# Mutating a helical minibinder against a DUF167 protein

The target was a DUF167 domain-containing protein from the Patescibacteria group, and the sequence used may represent just one domain of it.

Target sequence: MYVKVRVISGSKKEEVIVEKPNYFKIFVHEKAKQNLANKRILEIIAKQYNVLPKQVRIINGHHSPSKLLSVDV

Starting binder, 83 residues: GSSRLERIAERVKEFFRRYYPRAAELVRRAGGDPEKFSDLYVLKEYFEDILEDVDDIDDEPEAEEKLEDMESAFELMERIARQ

Structure prediction before any mutation:
């Protein structure tokens, strides 16, 4: 199943907003273009769907604030 | 230089104009299958997001990534529709 994420980077506070089913706005400390931000995004989405991080993959937007993810449920 | 960025952005816009009607049709035709519809709808919105972002890119590698991402998202939509 596919999930869309918009990343807001450089935030003082990590926050997850569910805009609508399978669409998230995520505030992170890390830069959206960096591997650390991507790793944190995978962990956050895995928690939302109650799956392991290895069950979540970035399909598109590795270097973009607009990301497409797959969740293996 | 900057003319390459403009050409890449124009290719993204051309791809969108050409294939967005088909992407919208795939979503419409999936209306009887909730899981397929949900995935196709997410992908169609992602396809739209790429277009919205494309003029803000000032880096050629990022621009090339946007074009690849748009093409990939559409191919994925067609694959889901066939399932």

The site combined strands and loops. The target's strands offered Tyr2 and Leu68 for hydrophobic packing, Lys4 and Arg6 for charge pairing, and Asn60 for hydrogen bonding, beside a loop running from Gly61 to Ser64. The binder met this surface with helix 2, including positions 38 to 53, and helix 3, including positions 62 to 80.

All structures and effects on binding described here came from a prediction model, with no laboratory measurement. Each variant was made from, and compared with, the working design, meaning the best binder predicted up to that point.

## Tyr41 to Glu, Tyr46 to Phe, Glu62 to Leu and Glu68 to Arg

What these mutations did to predicted binding was strengthen it, and the variant became the working design. Phe46, lacking tyrosine's hydroxyl, still lay against target Asn60, Lys67 and Leu68. Position 62 exchanged a salt bridge to target Lys33 for packing against target His63, while Arg68 made no lasting contact. Glu41 only grazed target Tyr23, but binder Val42 and Glu45 gained hydrogen bonds to that residue. No single mutation could be credited.

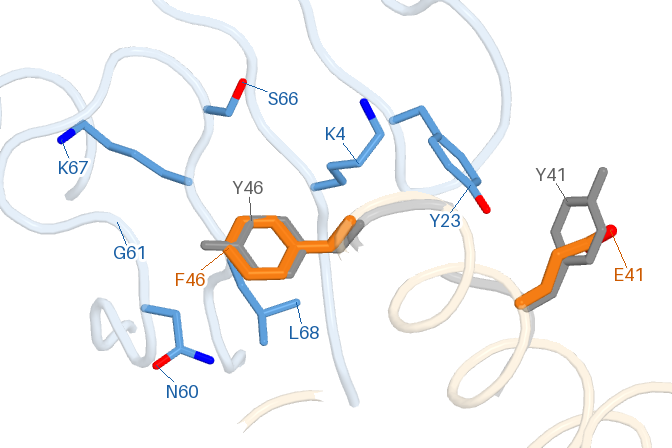
Tyr46 to Phe and Tyr41 to Glu, with old side chains gray, new ones orange, and target residues, including Tyr23, Asn60 and Leu68, blue. Here and below, any dashes link polar atoms that lie close in one sampled model; the text goes by what most predictions agree on, which may be fewer bonds.

## Glu41 to Lys and Glu45 to Gln

With this pair in place, predicted binding fell. Gln45 made a hydrogen bond to target Lys20 where glutamate had made a salt bridge, and binder positions 41, 42 and 45 all lost touch with target Tyr23. Together the mutations made helix 2 considerably more positive, which may have been unfavorable near the target's lysines.

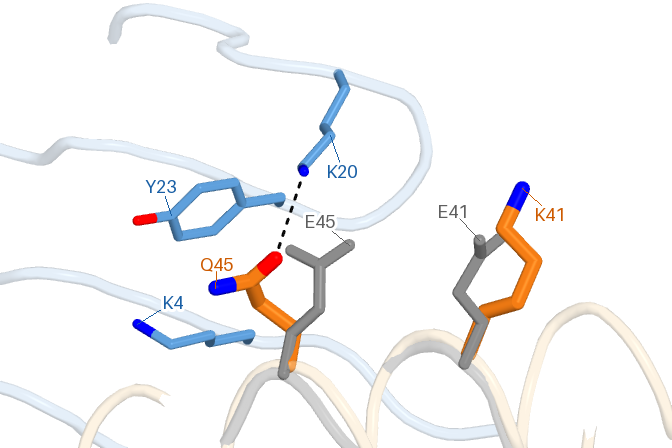
Glu45 to Gln and Glu41 to Lys, with target Lys4, Lys20 and Tyr23.

## Val42 to Leu and Glu65 to Leu

The prediction for this pair read: probably a much worse binder. The model could not place the variant reliably. Val42 had nestled against target Tyr2, Val3, Lys4 and Tyr23, where a longer leucine may not have fitted. Leucine also lacked the carboxylate with which Glu65 had hydrogen-bonded to target His63.

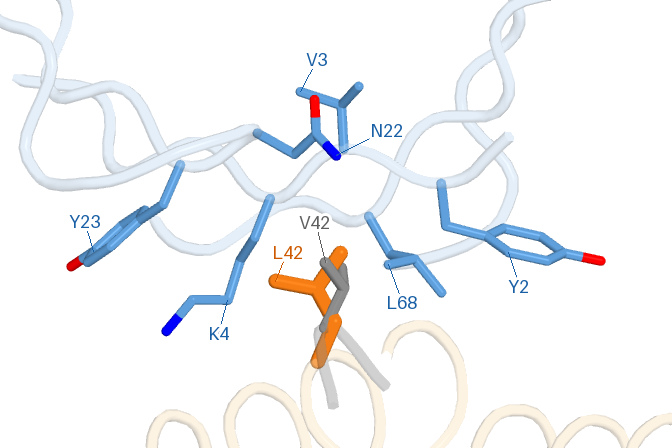
Val42 to Leu, among target Tyr2, Val3, Lys4 and Tyr23.

## Lys66 to Glu and Ala73 to Lys

Our model estimated that these helix 3 mutations greatly diminished binding, and it gave no dependable structure of the complex. Lys66 had hydrogen-bonded to target Ser64, and glutamate reversed its charge. Ala73 had just reached target Asn60, so a long lysine there may have crowded the interface.

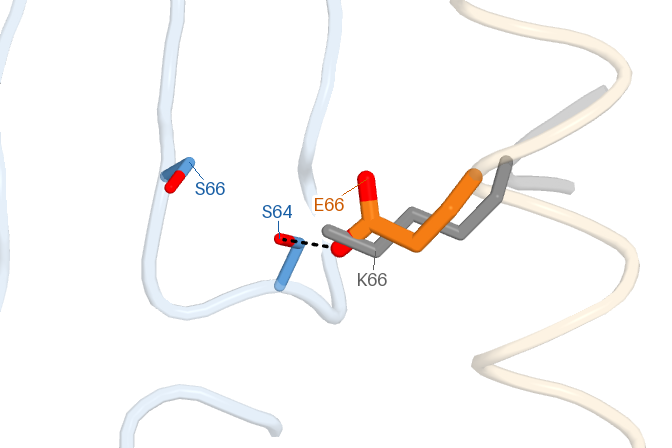
Lys66 to Glu, near target Ser64 and Ser66.

## Glu41 to Pro and Lys66 to Gln

For binding to the target, these mutations were predicted to be severely detrimental. Gln66 only brushed the target loop where lysine had bonded to Ser64. Pro41 made a backbone hydrogen bond to target Tyr23, but binder Ser38, Glu45 and Glu65 lost bonds to target Asn22, Tyr23 and the His63 backbone, respectively. Proline lacks the amide hydrogen that helices rely on, so it may have distorted helix 2.

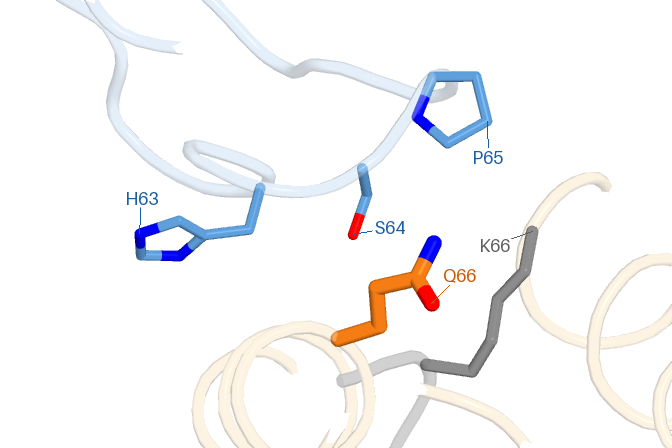
Lys66 to Gln near target His63, Ser64 and Pro65, with the old binder laid onto the new pose.

## Asp39 to Trp and Lys66 to Pro

Between the working design and this variant, the better predicted binder was the working design, by far. The variant found no convincing placement. Asp39 had rested against target Met1 and Tyr2 and hydrogen-bonded to the Tyr2 backbone, a role that bulky tryptophan seemed ill suited to fill. Proline removed the side chain that had reached target Ser64 and may have bent helix 3.

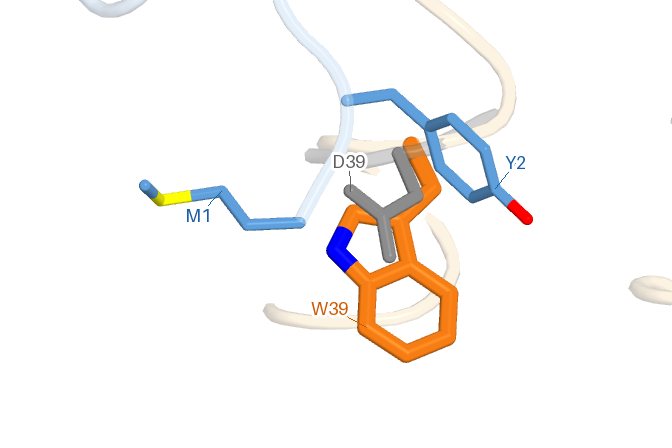
Asp39 to Trp, beside target Met1 and Tyr2.

## Asp39 to Leu, Glu45 to Gln, Phe46 to Ile and Ser72 to Leu

The computed effect of this set was to weaken binding sharply. The binder shifted on the target. Leu39 lacked aspartate's bond to the target Tyr2 backbone, Gln45 moved to target Ser66, and Ile46 left target Leu68 for the region around Gly61 and Ser64. Leu72, like serine, only skimmed target Asn60. Binder Val42 came away from target Tyr2 and Val3, showing how mutations can displace an unchanged neighbor.

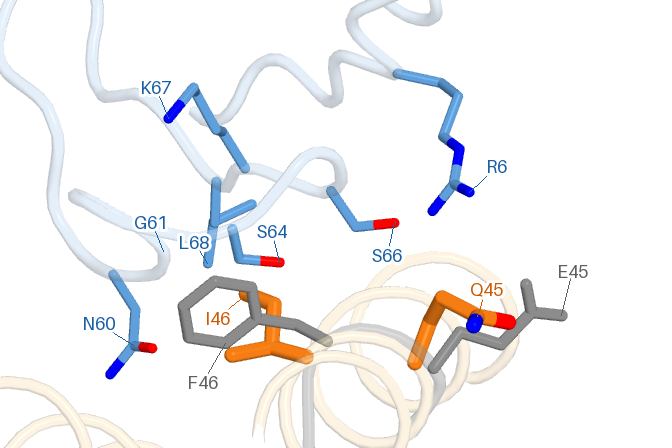
Phe46 to Ile and Glu45 to Gln near target Asn60, Ser66 and Leu68, with the old binder laid onto the new pose.

## Ser38 to Tyr, Asp39 to Val, Asp69 to Trp and Leu76 to Phe

With these mutations in place, modelled binding dropped steeply, and the binder's position became uncertain. Ser38, Asp39 and Asp69 had hydrogen-bonded to target Asn22, Tyr2 and Gly61, respectively, while Leu76 had leaned on target Tyr2. Replacing small polar groups with mostly bulky, hydrophobic ones plausibly cost both bonding and fit.

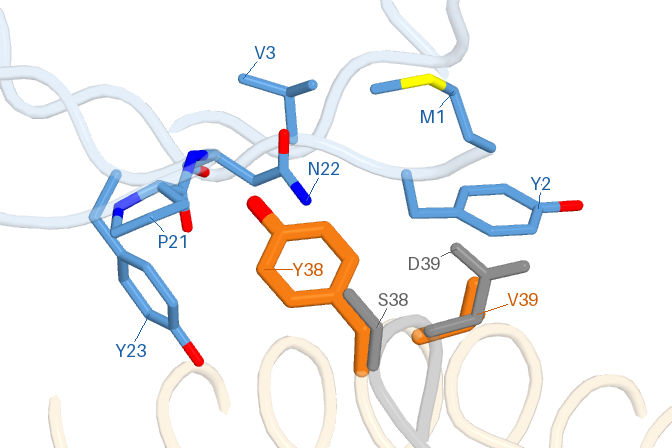
Ser38 to Tyr and Asp39 to Val near target Met1, Tyr2 and Asn22, with the variant laid onto the earlier pose.

## Val42 to Trp, Leu62 to Gln, Glu65 to Thr and Ala73 to Thr

The model marked this combination as probably a far worse binder, with no trustworthy bound arrangement. Tryptophan was likely too large for the place Val42 had occupied by target Tyr2 and Tyr23. On helix 3, the mutations replaced the partners of target His63, Leu62 and Glu65, and put a branched side chain near target Asn60.

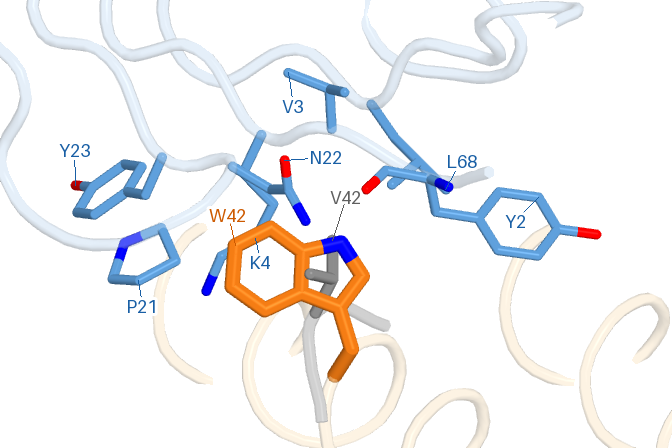
Val42 to Trp, among target Tyr2, Val3, Lys4 and Tyr23.

## Glu45 to Arg and Asp69 to Pro

Our model estimated a large loss of binding from this pair and could not settle on a complex. Arginine brought positive charge to where Glu45 had met target Lys4 and Lys20, suggesting repulsion. Proline could not reproduce the hydrogen bond from Asp69 to the target Gly61 backbone, and it may also have disrupted helix 3.

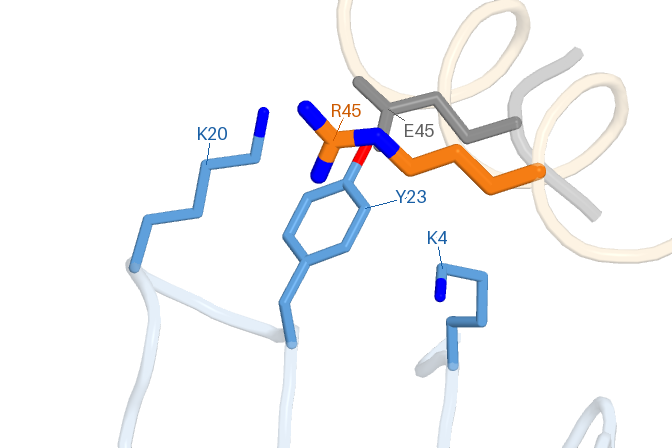
Glu45 to Arg near target Lys4, Lys20 and Tyr23, with the variant laid onto the earlier pose.

## Leu43 to Ile and Ala73 to Ser

For predicted binding, this pair was beneficial, and both mutations entered the working design. Ile43 kept leucine's contact with target Leu68 and also reached target Tyr2. The new hydroxyl of Ser73 turned a glancing contact with target Asn60 into a hydrogen bond, and binder Asp69 and Ser72 gained bonds to that residue too. An asparagine amide both donates and accepts hydrogen bonds, which may explain why small polar partners suited it, although neither mutation was tested alone.

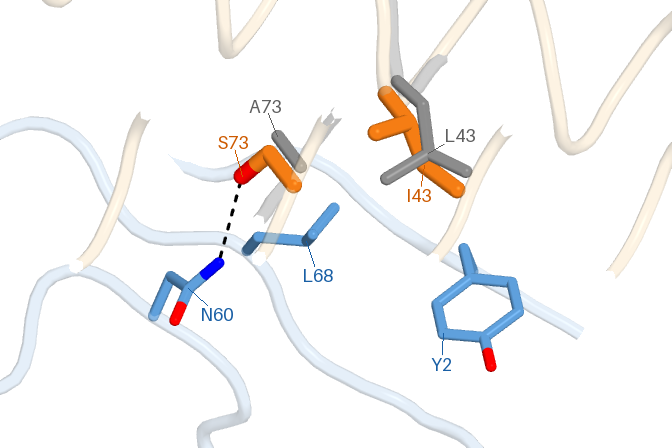
Leu43 to Ile and Ala73 to Ser, with target Tyr2, Asn60 and Leu68.

## Val42 to Tyr and Asp53 to Gln

Of the two, this variant and the updated working design, the working design was expected to bind far better. The variant's contacts could not be assigned with confidence. Once again a larger residue had replaced Val42, suggesting limited room against the target's strands. However, neutral Gln53 also gave up the salt bridge from Asp53 to target Arg6.

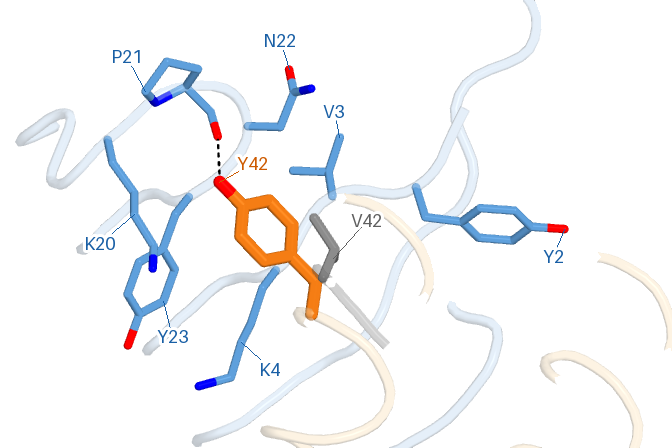
Val42 to Tyr, among target Tyr2, Lys4 and Tyr23.

## Ser38 to Gln, Phe46 to Ile, Glu65 to Arg and Leu76 to Lys

What this set did in the model was weaken binding greatly, leaving no well-defined complex. Ser38 had been only marginally in contact with target Asn22, but the other residues had larger roles. The variant lost the Phe46 ring spanning target Lys4, Asn60 and Leu68, reversed the charge facing target His63, and put a charge in place of leucine against target Tyr2. Any of these could have contributed.

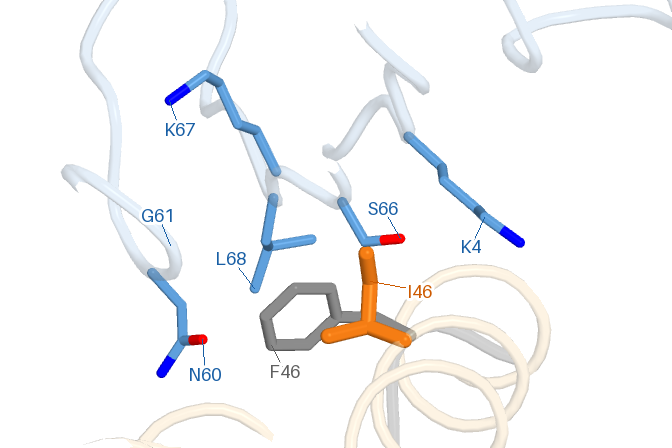
Phe46 to Ile, with target Lys4, Asn60, Lys67 and Leu68.

## Ile43 to Arg, Glu45 to Phe, Asp49 to Glu and Leu62 to Arg

With these mutations present, computed binding fell a long way, and no reliable binding mode emerged. Arginines replaced hydrophobic residues that had touched target Tyr2, Leu68 and His63, and burying their charges would probably have been costly. Near target Lys4, Phe45 exchanged an acid for a large ring, while Glu49 lengthened the side chain that had formed a salt bridge there.

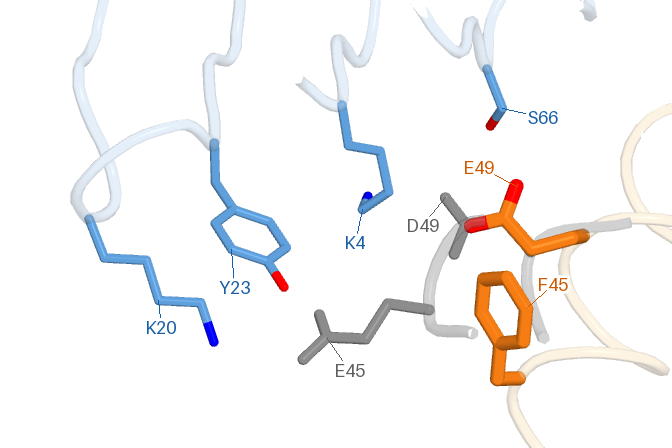
Glu45 to Phe and Asp49 to Glu near target Lys4, Lys20 and Tyr23, with the variant laid onto the earlier pose.

## Ile43 to Val, Asp53 to Gly, Glu65 to Leu and Lys66 to Trp

The computed verdict on this set was a probably worse binder. Val43 retained contact with target Tyr2 and Leu68, but Gly53 lost the salt bridge to target Arg6. Leu65 lay against target His63, and Trp66 against target Ser64 and Pro65, without their predecessors' hydrogen bonds. Packing may have been an incomplete substitute for polar pairing at this loop.

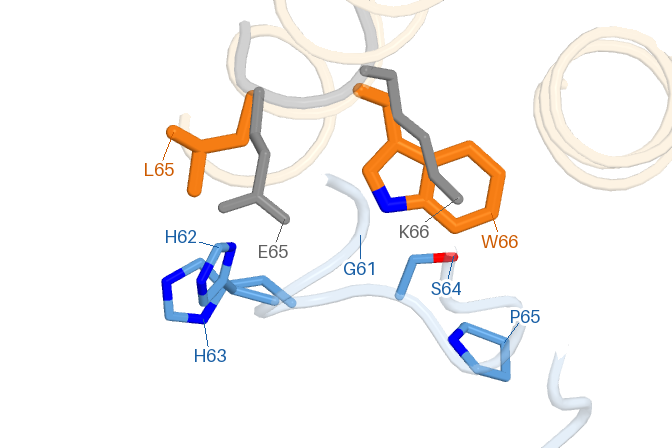
Glu65 to Leu and Lys66 to Trp, beside target His63, Ser64 and Pro65.

## Ser38 to Ala and Glu45 to Ser

Our model estimated that these mutations boosted binding, and both were carried into the working design. Ala38 gave up a faint contact with target Asn22. Ser45 lost glutamate's links to target Lys20 and Tyr23 but hydrogen-bonded to target Lys4, and binder Asp49 gained a bond to target Ser66. The salt bridge to Lys20 thus appeared dispensable, though this exchange of contacts did not clearly explain the gain.

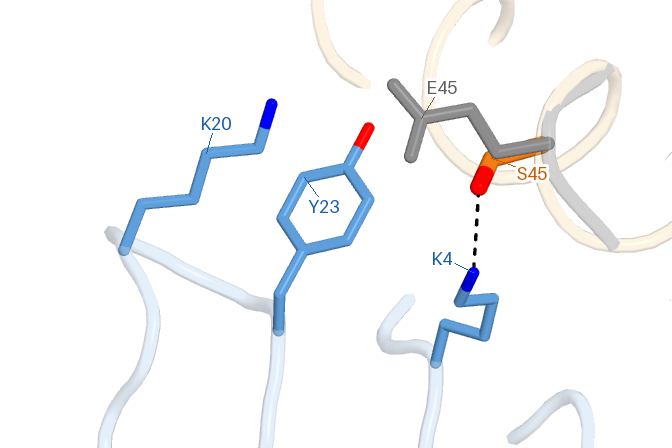
Glu45 to Ser, with target Lys4, Lys20 and Tyr23.

## Arg29 to Ala and Asp39 to Asn

For binding to the target, this pair was predicted to be about neutral, and it was not adopted. Position 29, on helix 1, had no stable target contact before or after. Asn39 lost touch with target Met1 but preserved the packing and backbone hydrogen bond at target Tyr2, suggesting that shape and bonding mattered more than charge here.

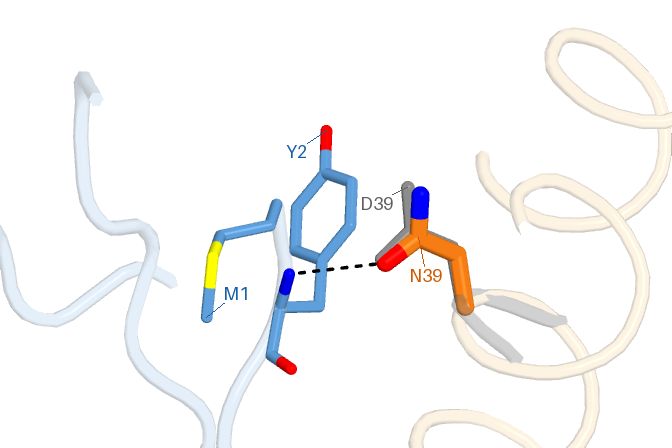
Asp39 to Asn, beside target Met1 and Tyr2.

## Phe46 to His and Asp69 to Leu

Of the working design and this variant, the model favored the working design. His46 kept much of phenylalanine's packing and hydrogen-bonded to target Asn60. Leu69 still touched target Asn60 and Gly61 but lost aspartate's bonds to them, and binder Asp49 parted from target Ser66. These losses may have outweighed the histidine's new bond.

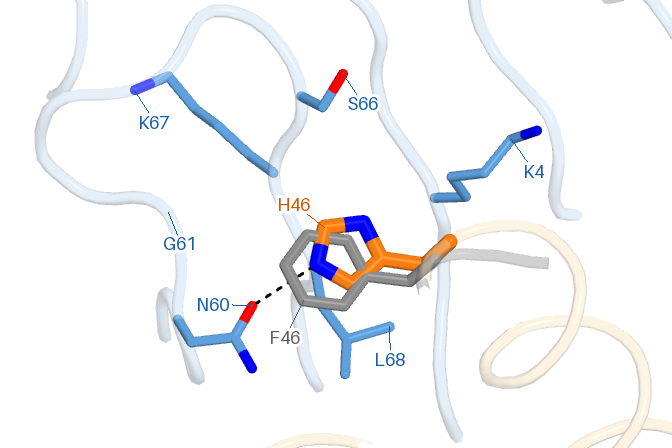
Phe46 to His, with target Lys4, Asn60, Ser66 and Leu68.

## Asp39 to Val and Phe46 to Ile

What these mutations did to predicted binding was weaken it, so the working design stood. Val39 touched target Tyr2 without bonding to its backbone. Ile46 reached target Lys4 and Leu68 but not Asn60, Ser66 or Lys67, and binder Ser45 lost its hold on target Lys4. A branched side chain seemed less able than a flat ring to span this patch.

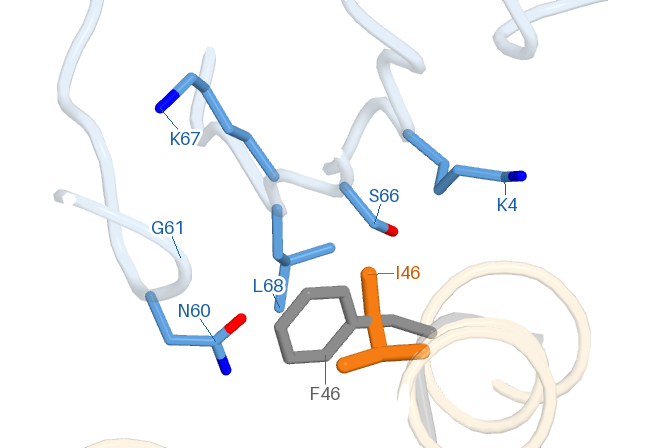
Phe46 to Ile, with target Lys4, Asn60, Ser66 and Leu68.

## The final design

The best design overall was the variant that introduced Ser38 to Ala and Glu45 to Ser. It also carried Tyr41 to Glu, Leu43 to Ile, Tyr46 to Phe, Glu62 to Leu, Glu68 to Arg and Ala73 to Ser. It was predicted to bind far better than the starting binder, and its interface was modelled with confidence.

Final sequence: GSSRLERIAERVKEFFRRYYPRAAELVRRAGGDPEKFADLEVIKSFFEDILEDVDDIDDEPLAEEKLRDMESSFELMERIARQ

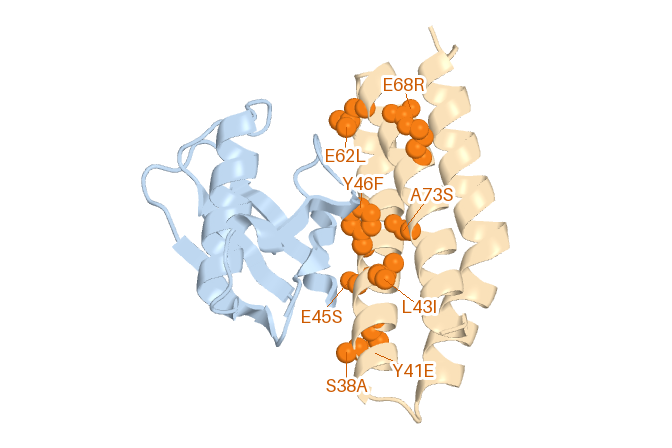
The whole final complex, with the target pale blue, the binder pale orange, and side chains that differ from the start as orange spheres.

## What this target wanted from a binder

Because mutations always came in groups, preferences at single positions remained inferences. On helix 2, the predictions favored a closely fitted hydrophobic center: compact Val42 against target Tyr2 and Tyr23, Ile43 against target Tyr2 and Leu68, and aromatic Phe46 across target Asn60 and Ser66 to Leu68. Around it they favored Asp or Asn at 39 for the target Tyr2 backbone, small polar Ser45 and acidic Asp49 for target Lys4, and Asp53 for target Arg6.

On helix 3, they favored mostly hydrogen-bonding side chains: Glu65 and Lys66 for target His63 and Ser64, and Asp69, Ser72 and Ser73 around target Asn60. Hydrophobic residues flanked these, with Leu62 on target His63 and with Leu76 and Ile80 on target Tyr2.

The predictions disfavored variants that enlarged binder position 42, put proline in either helix, placed arginine at 43 or 45, replaced Phe46 with isoleucine, or traded the polar groups at 39, 65 and 69 for hydrophobic ones.